Tuning a minibinder against DNA polymerase epsilon subunit 4

The starting design is a 63-residue minibinder whose four helices lie against a largely helical, hydrophobic surface of DNA polymerase epsilon subunit 4 from Staphylinoidea.

Target sequence: MEDSEVVDQPETSQEEEPSENASPDKSSRSKLLKLPLARVKSIMKSDPDCQLISQDAIFLVTKASELFIELLAKETVNVTNQSKRKTVMKRDLEKVVETAANLCFLDGMLDS

Starting binder sequence: SAEEFLREFFKYIGGEEEDEDRFIKAFLRLFKNEKKFRNFLKELSPEAQEIFIEARKAFLASQ

The predicted pose of the binder on its target:
Amino acid sequence: MEDSEVVDQPETSQEEEPSENASPDKSSRSKLLKLPLARVKSIMKSDPDCQLISQDAIFLVTKASELFIELLAKETVNVTNQSKRKTVMKRDLEKVVETAANLCFLDGMLDS
Amino acid sequence: SAEEFLREFFKYIGGEEEDEDRFIKAFLRLFKNEKKFRNFLKELSPEAQEIFIEARKAFLASQ
């Protein structure tokens, strides 16, 4: 594994589309929650209102999504603990969605 | 403890890729609704609010 794939892609050091996230394979910071940038980009592109997605938008949305999931997880575990269980269940997440006023935008996502 | 409960939550929601996508899609829909977004922010720390506000601005600029 020479330096050919380090930070500069051998094929396109500058011309490769930054929107491809061609460098994420080595730029990942070790984190407890890792959402791949390419996956978040793909989800953003699936939005019918999406037109042009900057690399800054992908990065910032990814970090916000990680924080959102972390916040949701903390609330869900609190419900689990209140139920005297040590294993998280779907009904704990359902209860969080039903009882937290600021999470009503998740309404219907768990009802299916 | 923090590491363990995050791992358990991701085991629950990350068992299926479709479930993770559904959470992220709902979250992005939130960015497009100012009233719901402000409601989401109300109970968060100022530091968390700034992270979400900055991400929303960048997201909307890419629409």

The binder's first helix sits by target Ala73 and Leu93, its second spans target Ile43, Phe68 and Met109, its third meets target Phe105, and its fourth follows target Ala57 to Leu71. All structures and outcomes here are computed, not measured, and reflect how a structure prediction model rates each interface. Every swap is made in the binder, on the running best, which begins as the starting design.

What happens when Glu16, a loop residue with no steady target contact, is swapped to Gly?

Result: The swap is predicted to be harmless but is not kept. Gly16 also stays clear of the target, which probably explains the indifference.

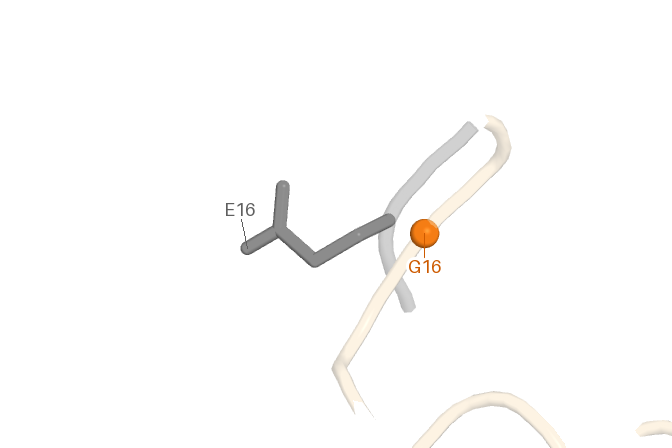
Glu16 to Gly, with no target residue near enough to draw; close-ups show old side chains gray, new ones orange and target residues blue. Each close-up shows one of several predicted models, with close polar atoms joined by dashes; some don't hold up in repeat predictions, and the text doesn't count them.

Glu3 grazes target Leu32, Tyr12 rests on target Met89 and Lys90, and Asn39 hydrogen-bonds to the backbone of target Ala101. What do Glu3 to Ser, Tyr12 to Arg and Asn39 to Leu do?

Result: The mutant scores above the start and becomes the running best. Ser3 stays peripheral, Arg12 lies against target Thr87 and Val88, and Leu39 against target Ala101 and Asn102. Repacking along the first helix may contribute, but no single swap can be credited.

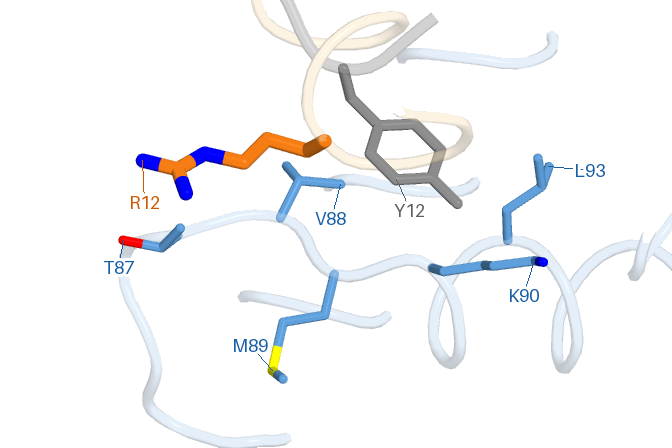
Tyr12 to Arg, beside target Thr87, Val88, Met89 and Lys90.

Arg22 hydrogen-bonds to the backbone of target Met109, Phe40 nestles among target Phe68, Leu103 and Phe105, and Ala55 touches target Leu60. What about Arg22 to Leu, Phe40 to Ala and Ala55 to Ile?

Result: This mutant scores far below the running best and cannot be placed reliably on the target. Removing Phe40's ring from a hydrophobic cluster is a plausible cause, though not an isolated one.

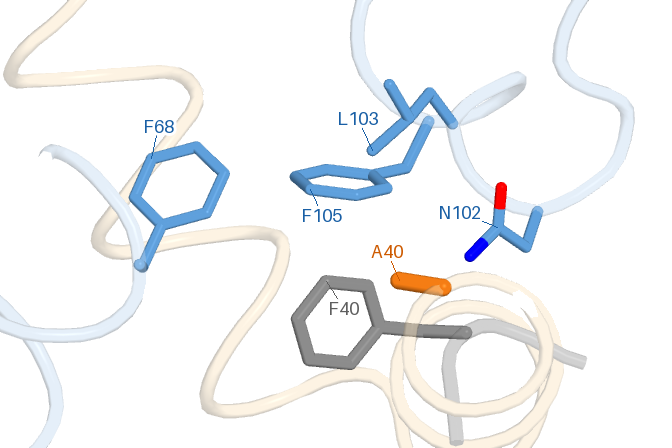
Phe40 to Ala, overlaid on the earlier pose, with target Phe68, Leu103 and Phe105.

Glu43 skims target Asn102, Ser62 hydrogen-bonds with the target backbone at Gln51 and Leu52, and Gln63 touches target Asp49. How do Glu43 to Leu, Ser62 to Met and Gln63 to Asn fare?

Result: Together they are predicted to be harmful. Leu43 reaches target Leu71 and Leu103, Met62 reaches target Met44, and Asn63 stays by target Asp49. The added packing may not repay the hydrogen bonds lost at position 62.

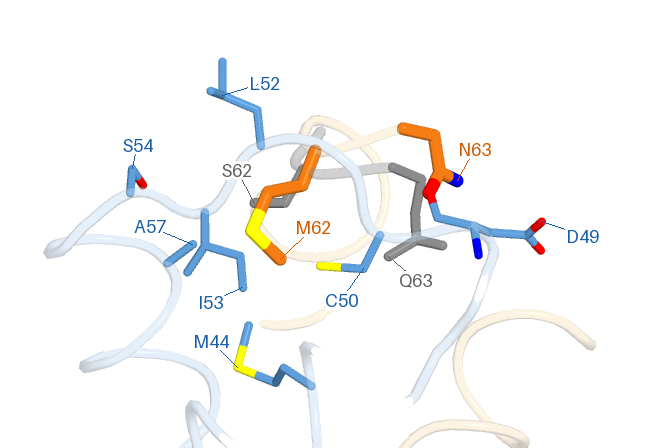
Ser62 to Met and Gln63 to Asn, near target Met44, Asp49, Leu52 and Ile53.

Asp21 touches target Ile43, Ala26 target Met109, and Lys36 target Cys104 and Phe105. What follows from Asp21 to Tyr, Ala26 to Val and Lys36 to Met?

Result: The mutant scores about level, so the running best stands. Tyr21 hydrogen-bonds to target Arg39, Val26 adds target Phe105, and Met36 keeps the same partners. Target Arg39 trades a salt bridge with binder Glu20 for one with binder Glu18, so gains and losses may cancel.

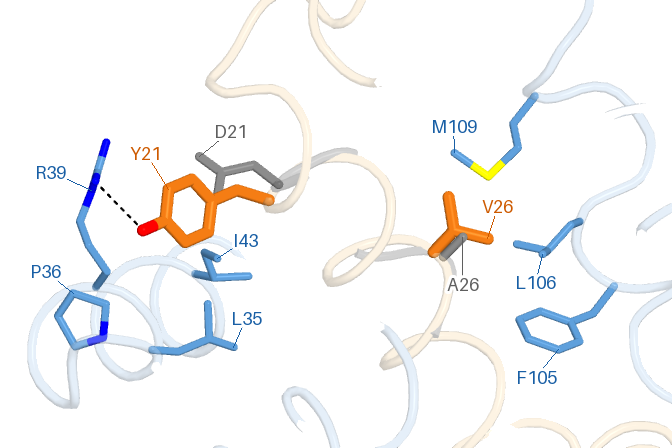
Asp21 to Tyr and Ala26 to Val, with target Arg39, Ile43, Phe105 and Met109.

Ala2 has no steady partner, Phe9 sits among target Ala73, Thr76, Val88 and Leu93, and Glu20 pairs with target Arg39. What of Ala2 to Trp, Phe9 to Tyr and Glu20 to Ile?

Result: Predicted binding is about unchanged, and nothing is kept. Trp2 finds target Leu32 and Lys74, perhaps offsetting the lost salt bridge and the reduced reach of Tyr9, which retains only target Leu93.

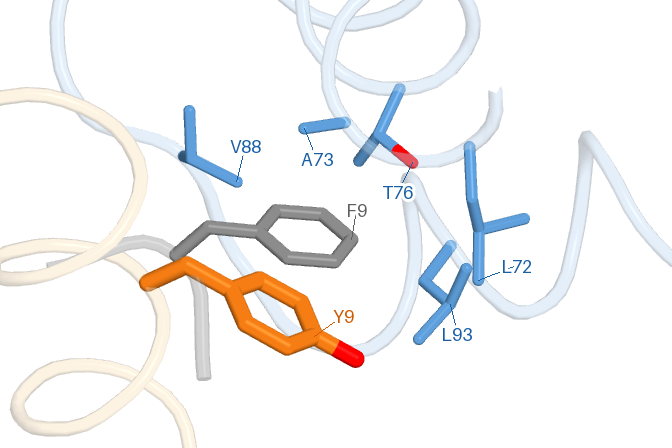
Phe9 to Tyr, with target Ala73, Thr76, Val88 and Leu93.

Leu6 leans on target Ile69, Ala26 on target Met109, and Phe59 on target Met44 and Val61. How do Leu6 to Tyr, Ala26 to Val and Phe59 to His compare?

Result: They are predicted to be harmless, and the running best stays. Tyr6 adds target Leu35 and Val26 target Phe105, while His59 gives up target Val61, possibly an even exchange.

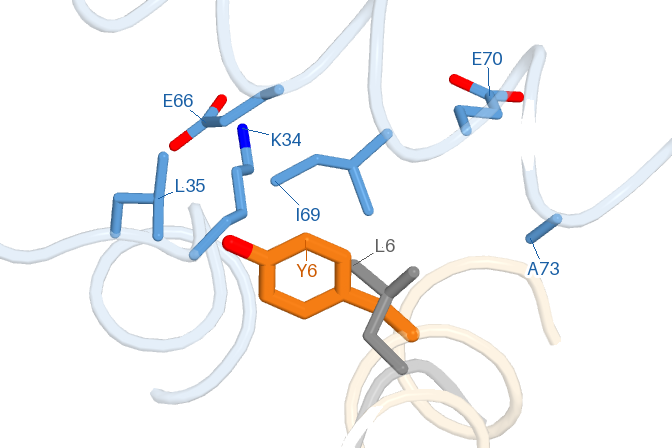
Leu6 to Tyr, near target Leu35, Ile69 and Glu70.

Asp21 meets target Ile43, Phe23 lies among target Phe68, Leu72, Leu93, Leu106 and Met109, and Leu28 covers target Met44 and Val61. What comes of Asp21 to Glu, Phe23 to Glu and Leu28 to Glu?

Result: This is a much poorer predicted binder, with no dependable placement. Putting two charges against hydrophobic patches is the likely cost.

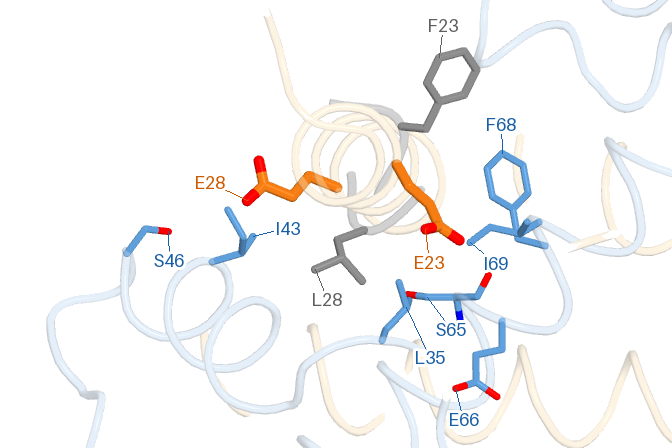
Phe23 to Glu and Leu28 to Glu, with target Leu35, Ile43, Phe68 and Ile69.

Leu6 touches target Ile69, Arg22 target Met109, and Phe59 target Met44 and Val61. What do Leu6 to Gln, Arg22 to Lys and Phe59 to Tyr do?

Result: This is a better predicted binder and the new running best. Gln6 meets target Glu70, Lys22 only grazes target Met109, and Tyr59 keeps the ring's packing while hydrogen-bonding to target Asp47. Polar groups beside target acids may help, but each swap's share is unknown.

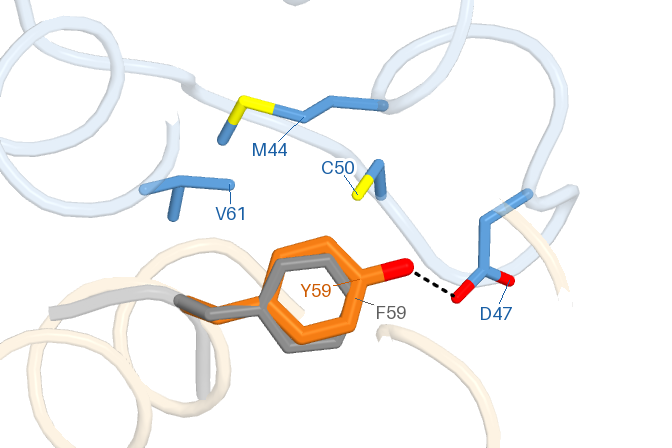
Phe59 to Tyr, with target Met44, Asp47 and Val61.

Lys32 forms salt bridges with target Asp47 and Asp49, Ala48 brushes target Leu67, and Tyr59 engages target Met44, Asp47 and Val61. What about Lys32 to Gln, Ala48 to Tyr and Tyr59 to Ala?

Result: The mutant scores below the running best. Tyr48 reaches target Leu71, but Gln32 and Ala59 make only glancing contact. Losing both the salt bridges and the ring probably outweighs the gain.

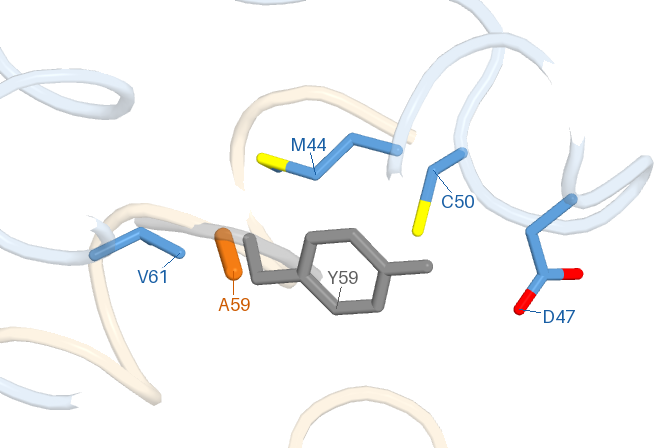
Tyr59 to Ala, with target Met44, Asp47 and Val61.

Asp21 now pairs with target Arg39, Phe23 fills the pocket by target Phe68, and Lys32 bridges target Asp47 and Asp49. How do Asp21 to Glu, Phe23 to Trp and Lys32 to Ser fare?

Result: The combination is predicted to be harmful. Neither Glu21 nor Ser32 forms a salt bridge, and Trp23 stays in the pocket but loses target Phe68. Lost charge pairing, an oversized ring or both could be responsible.

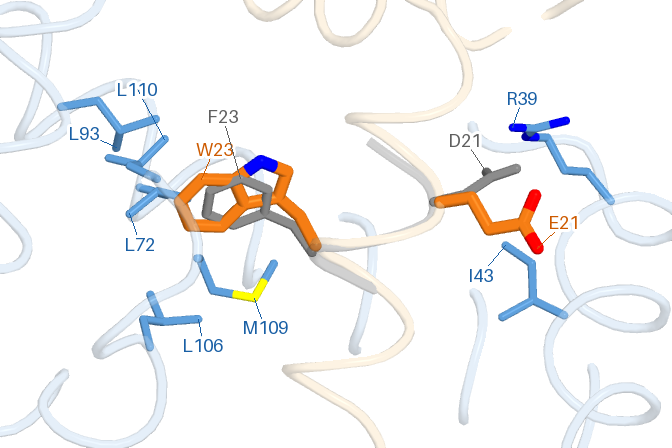
Phe23 to Trp and Asp21 to Glu, with target Arg39, Ile43, Leu72 and Leu106.

Arg12 now just skims target Val88, Phe52 presses on target Ala64, Leu67, Phe68 and Leu71, and Ala55 on target Leu60. What follows from Arg12 to Ile, Phe52 to Ala and Ala55 to Met?

Result: The mutant scores far below the running best, and its position on the target is uncertain. Losing the ring at 52, crowding at 55 or both may explain it.

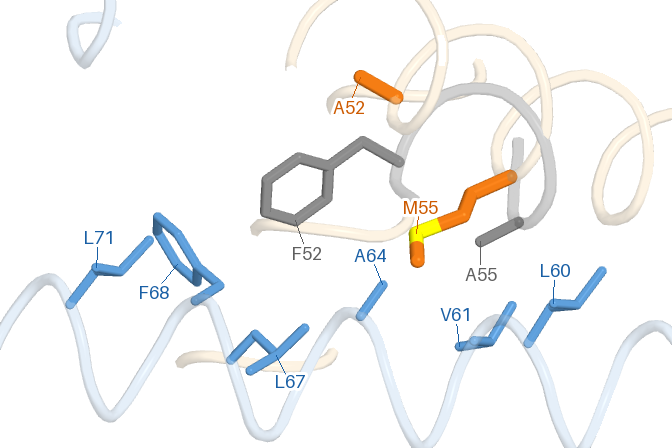
Ala55 to Met and Phe52 to Ala, with target Leu60, Ala64, Leu67 and Phe68.

Phe9 contacts target Ala73, Thr76 and Leu93, Ile13 target Val88, Met89, Lys90 and Leu93, and Tyr59 target Met44, Asp47 and Val61. What of Phe9 to Leu, Ile13 to Leu and Tyr59 to Met?

Result: They give a poorer predicted binder. Leu13 keeps the same partners, Leu9 trades target Thr76 and Leu93 for Val88, and Met59 hardly reaches the target. The two missing rings are the likelier cause.

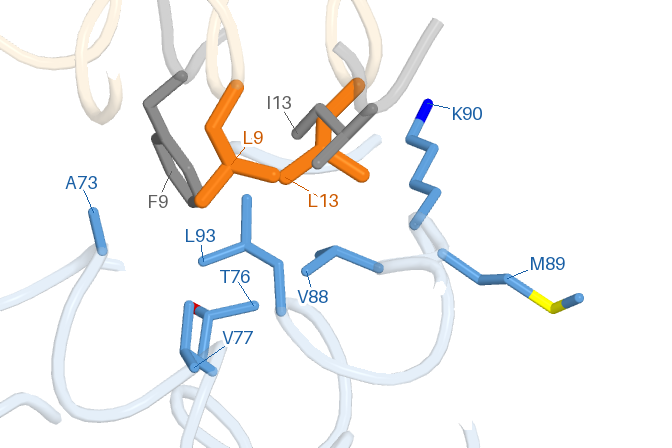
Ile13 to Leu and Phe9 to Leu, with target Ala73, Thr76, Val88 and Leu93.

Lys22 grazes target Met109, Glu43 has no steady partner, and Tyr59 touches target Met44 and Val61 while bonding to target Asp47. How do Lys22 to Ser, Glu43 to Asn and Tyr59 to Phe compare?

Result: They are predicted to be harmless and are not kept. Ser22 and Asn43 remain peripheral, and Phe59 retains only target Val61. The ring at 59 may therefore matter more than its hydrogen bond.

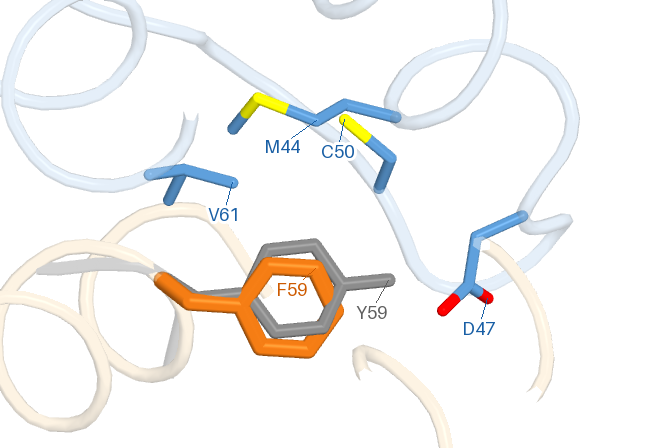
Tyr59 to Phe, with target Met44, Asp47 and Val61.

Leu30 rests on target Phe105. What does Leu30 to Phe do?

Result: It scores below the running best. Phe30 still meets target Phe105, but binder Phe27, Leu28 and Leu39 lose some packing, suggesting that the bulkier side chain unseats its neighbors.

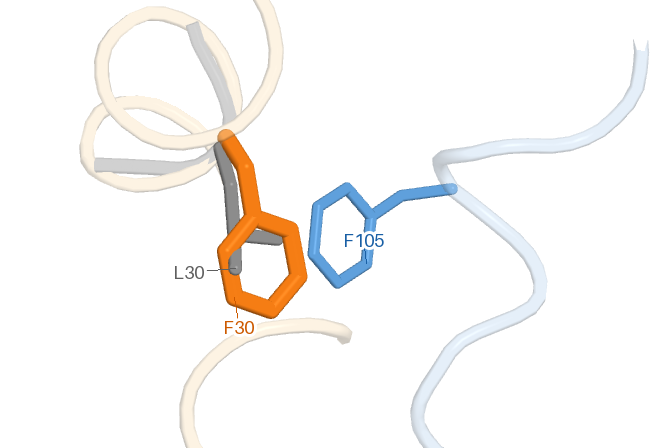
Leu30 to Phe, beside target Phe105.

Asp19, in the second helix, has no steady target contact. What does Asp19 to Met do?

Result: The swap is predicted to be helpful and is kept. Met19 lies against target Leu110, while binder Glu20 and Ile24 pick up target Ile69. A flexible nonpolar side chain probably extends the hydrophobic patch around binder Phe23.

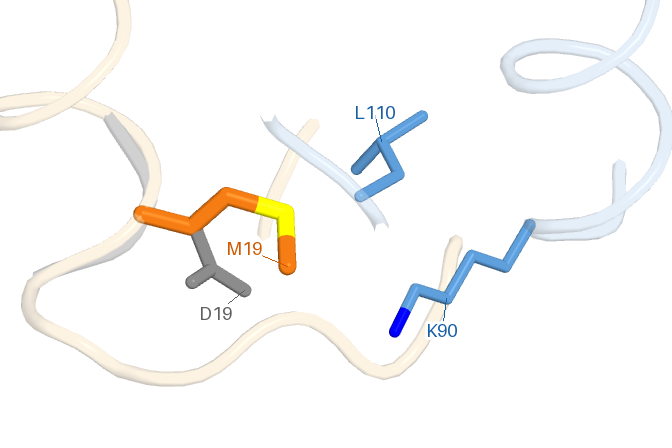
Asp19 to Met, with target Lys90 and Leu110.

This mutant is the overall best and scores far above the start, with a confidently predicted interface. It carries Glu3 to Ser, Leu6 to Gln, Tyr12 to Arg, Asp19 to Met, Arg22 to Lys, Asn39 to Leu and Phe59 to Tyr.

Final binder sequence: SASEFQREFFKRIGGEEEMEDKFIKAFLRLFKNEKKFRLFLKELSPEAQEIFIEARKAYLASQ

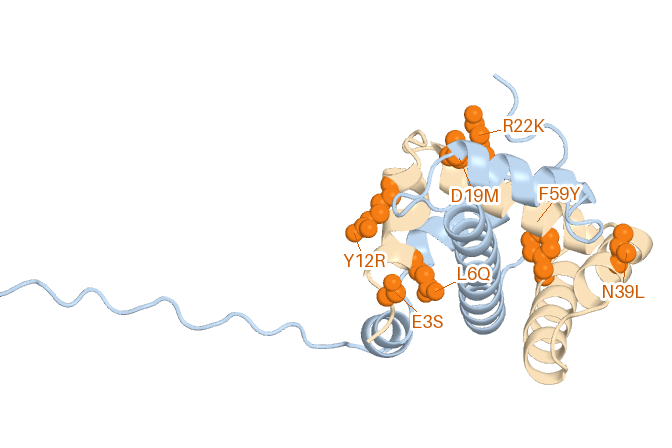
The whole final complex, target pale blue and binder pale orange, with side chains that differ from the start as orange spheres.

Against this target, the predictions favor an aromatic core of binder Phe23, Phe27, Phe40 and Phe52 around target Phe68, flanked by rings at binder positions 9 and 59. Single swaps support Met over Asp at 19 and Leu over Phe at 30. Less directly, combined swaps favor keeping binder Lys32 beside target Asp47 and Asp49, Ser62 against the target backbone, and a small side chain at 55. The predictions argue against putting charges at binder positions 23 and 28, cutting core rings down to Ala, and adding bulk where the fit already seems snug.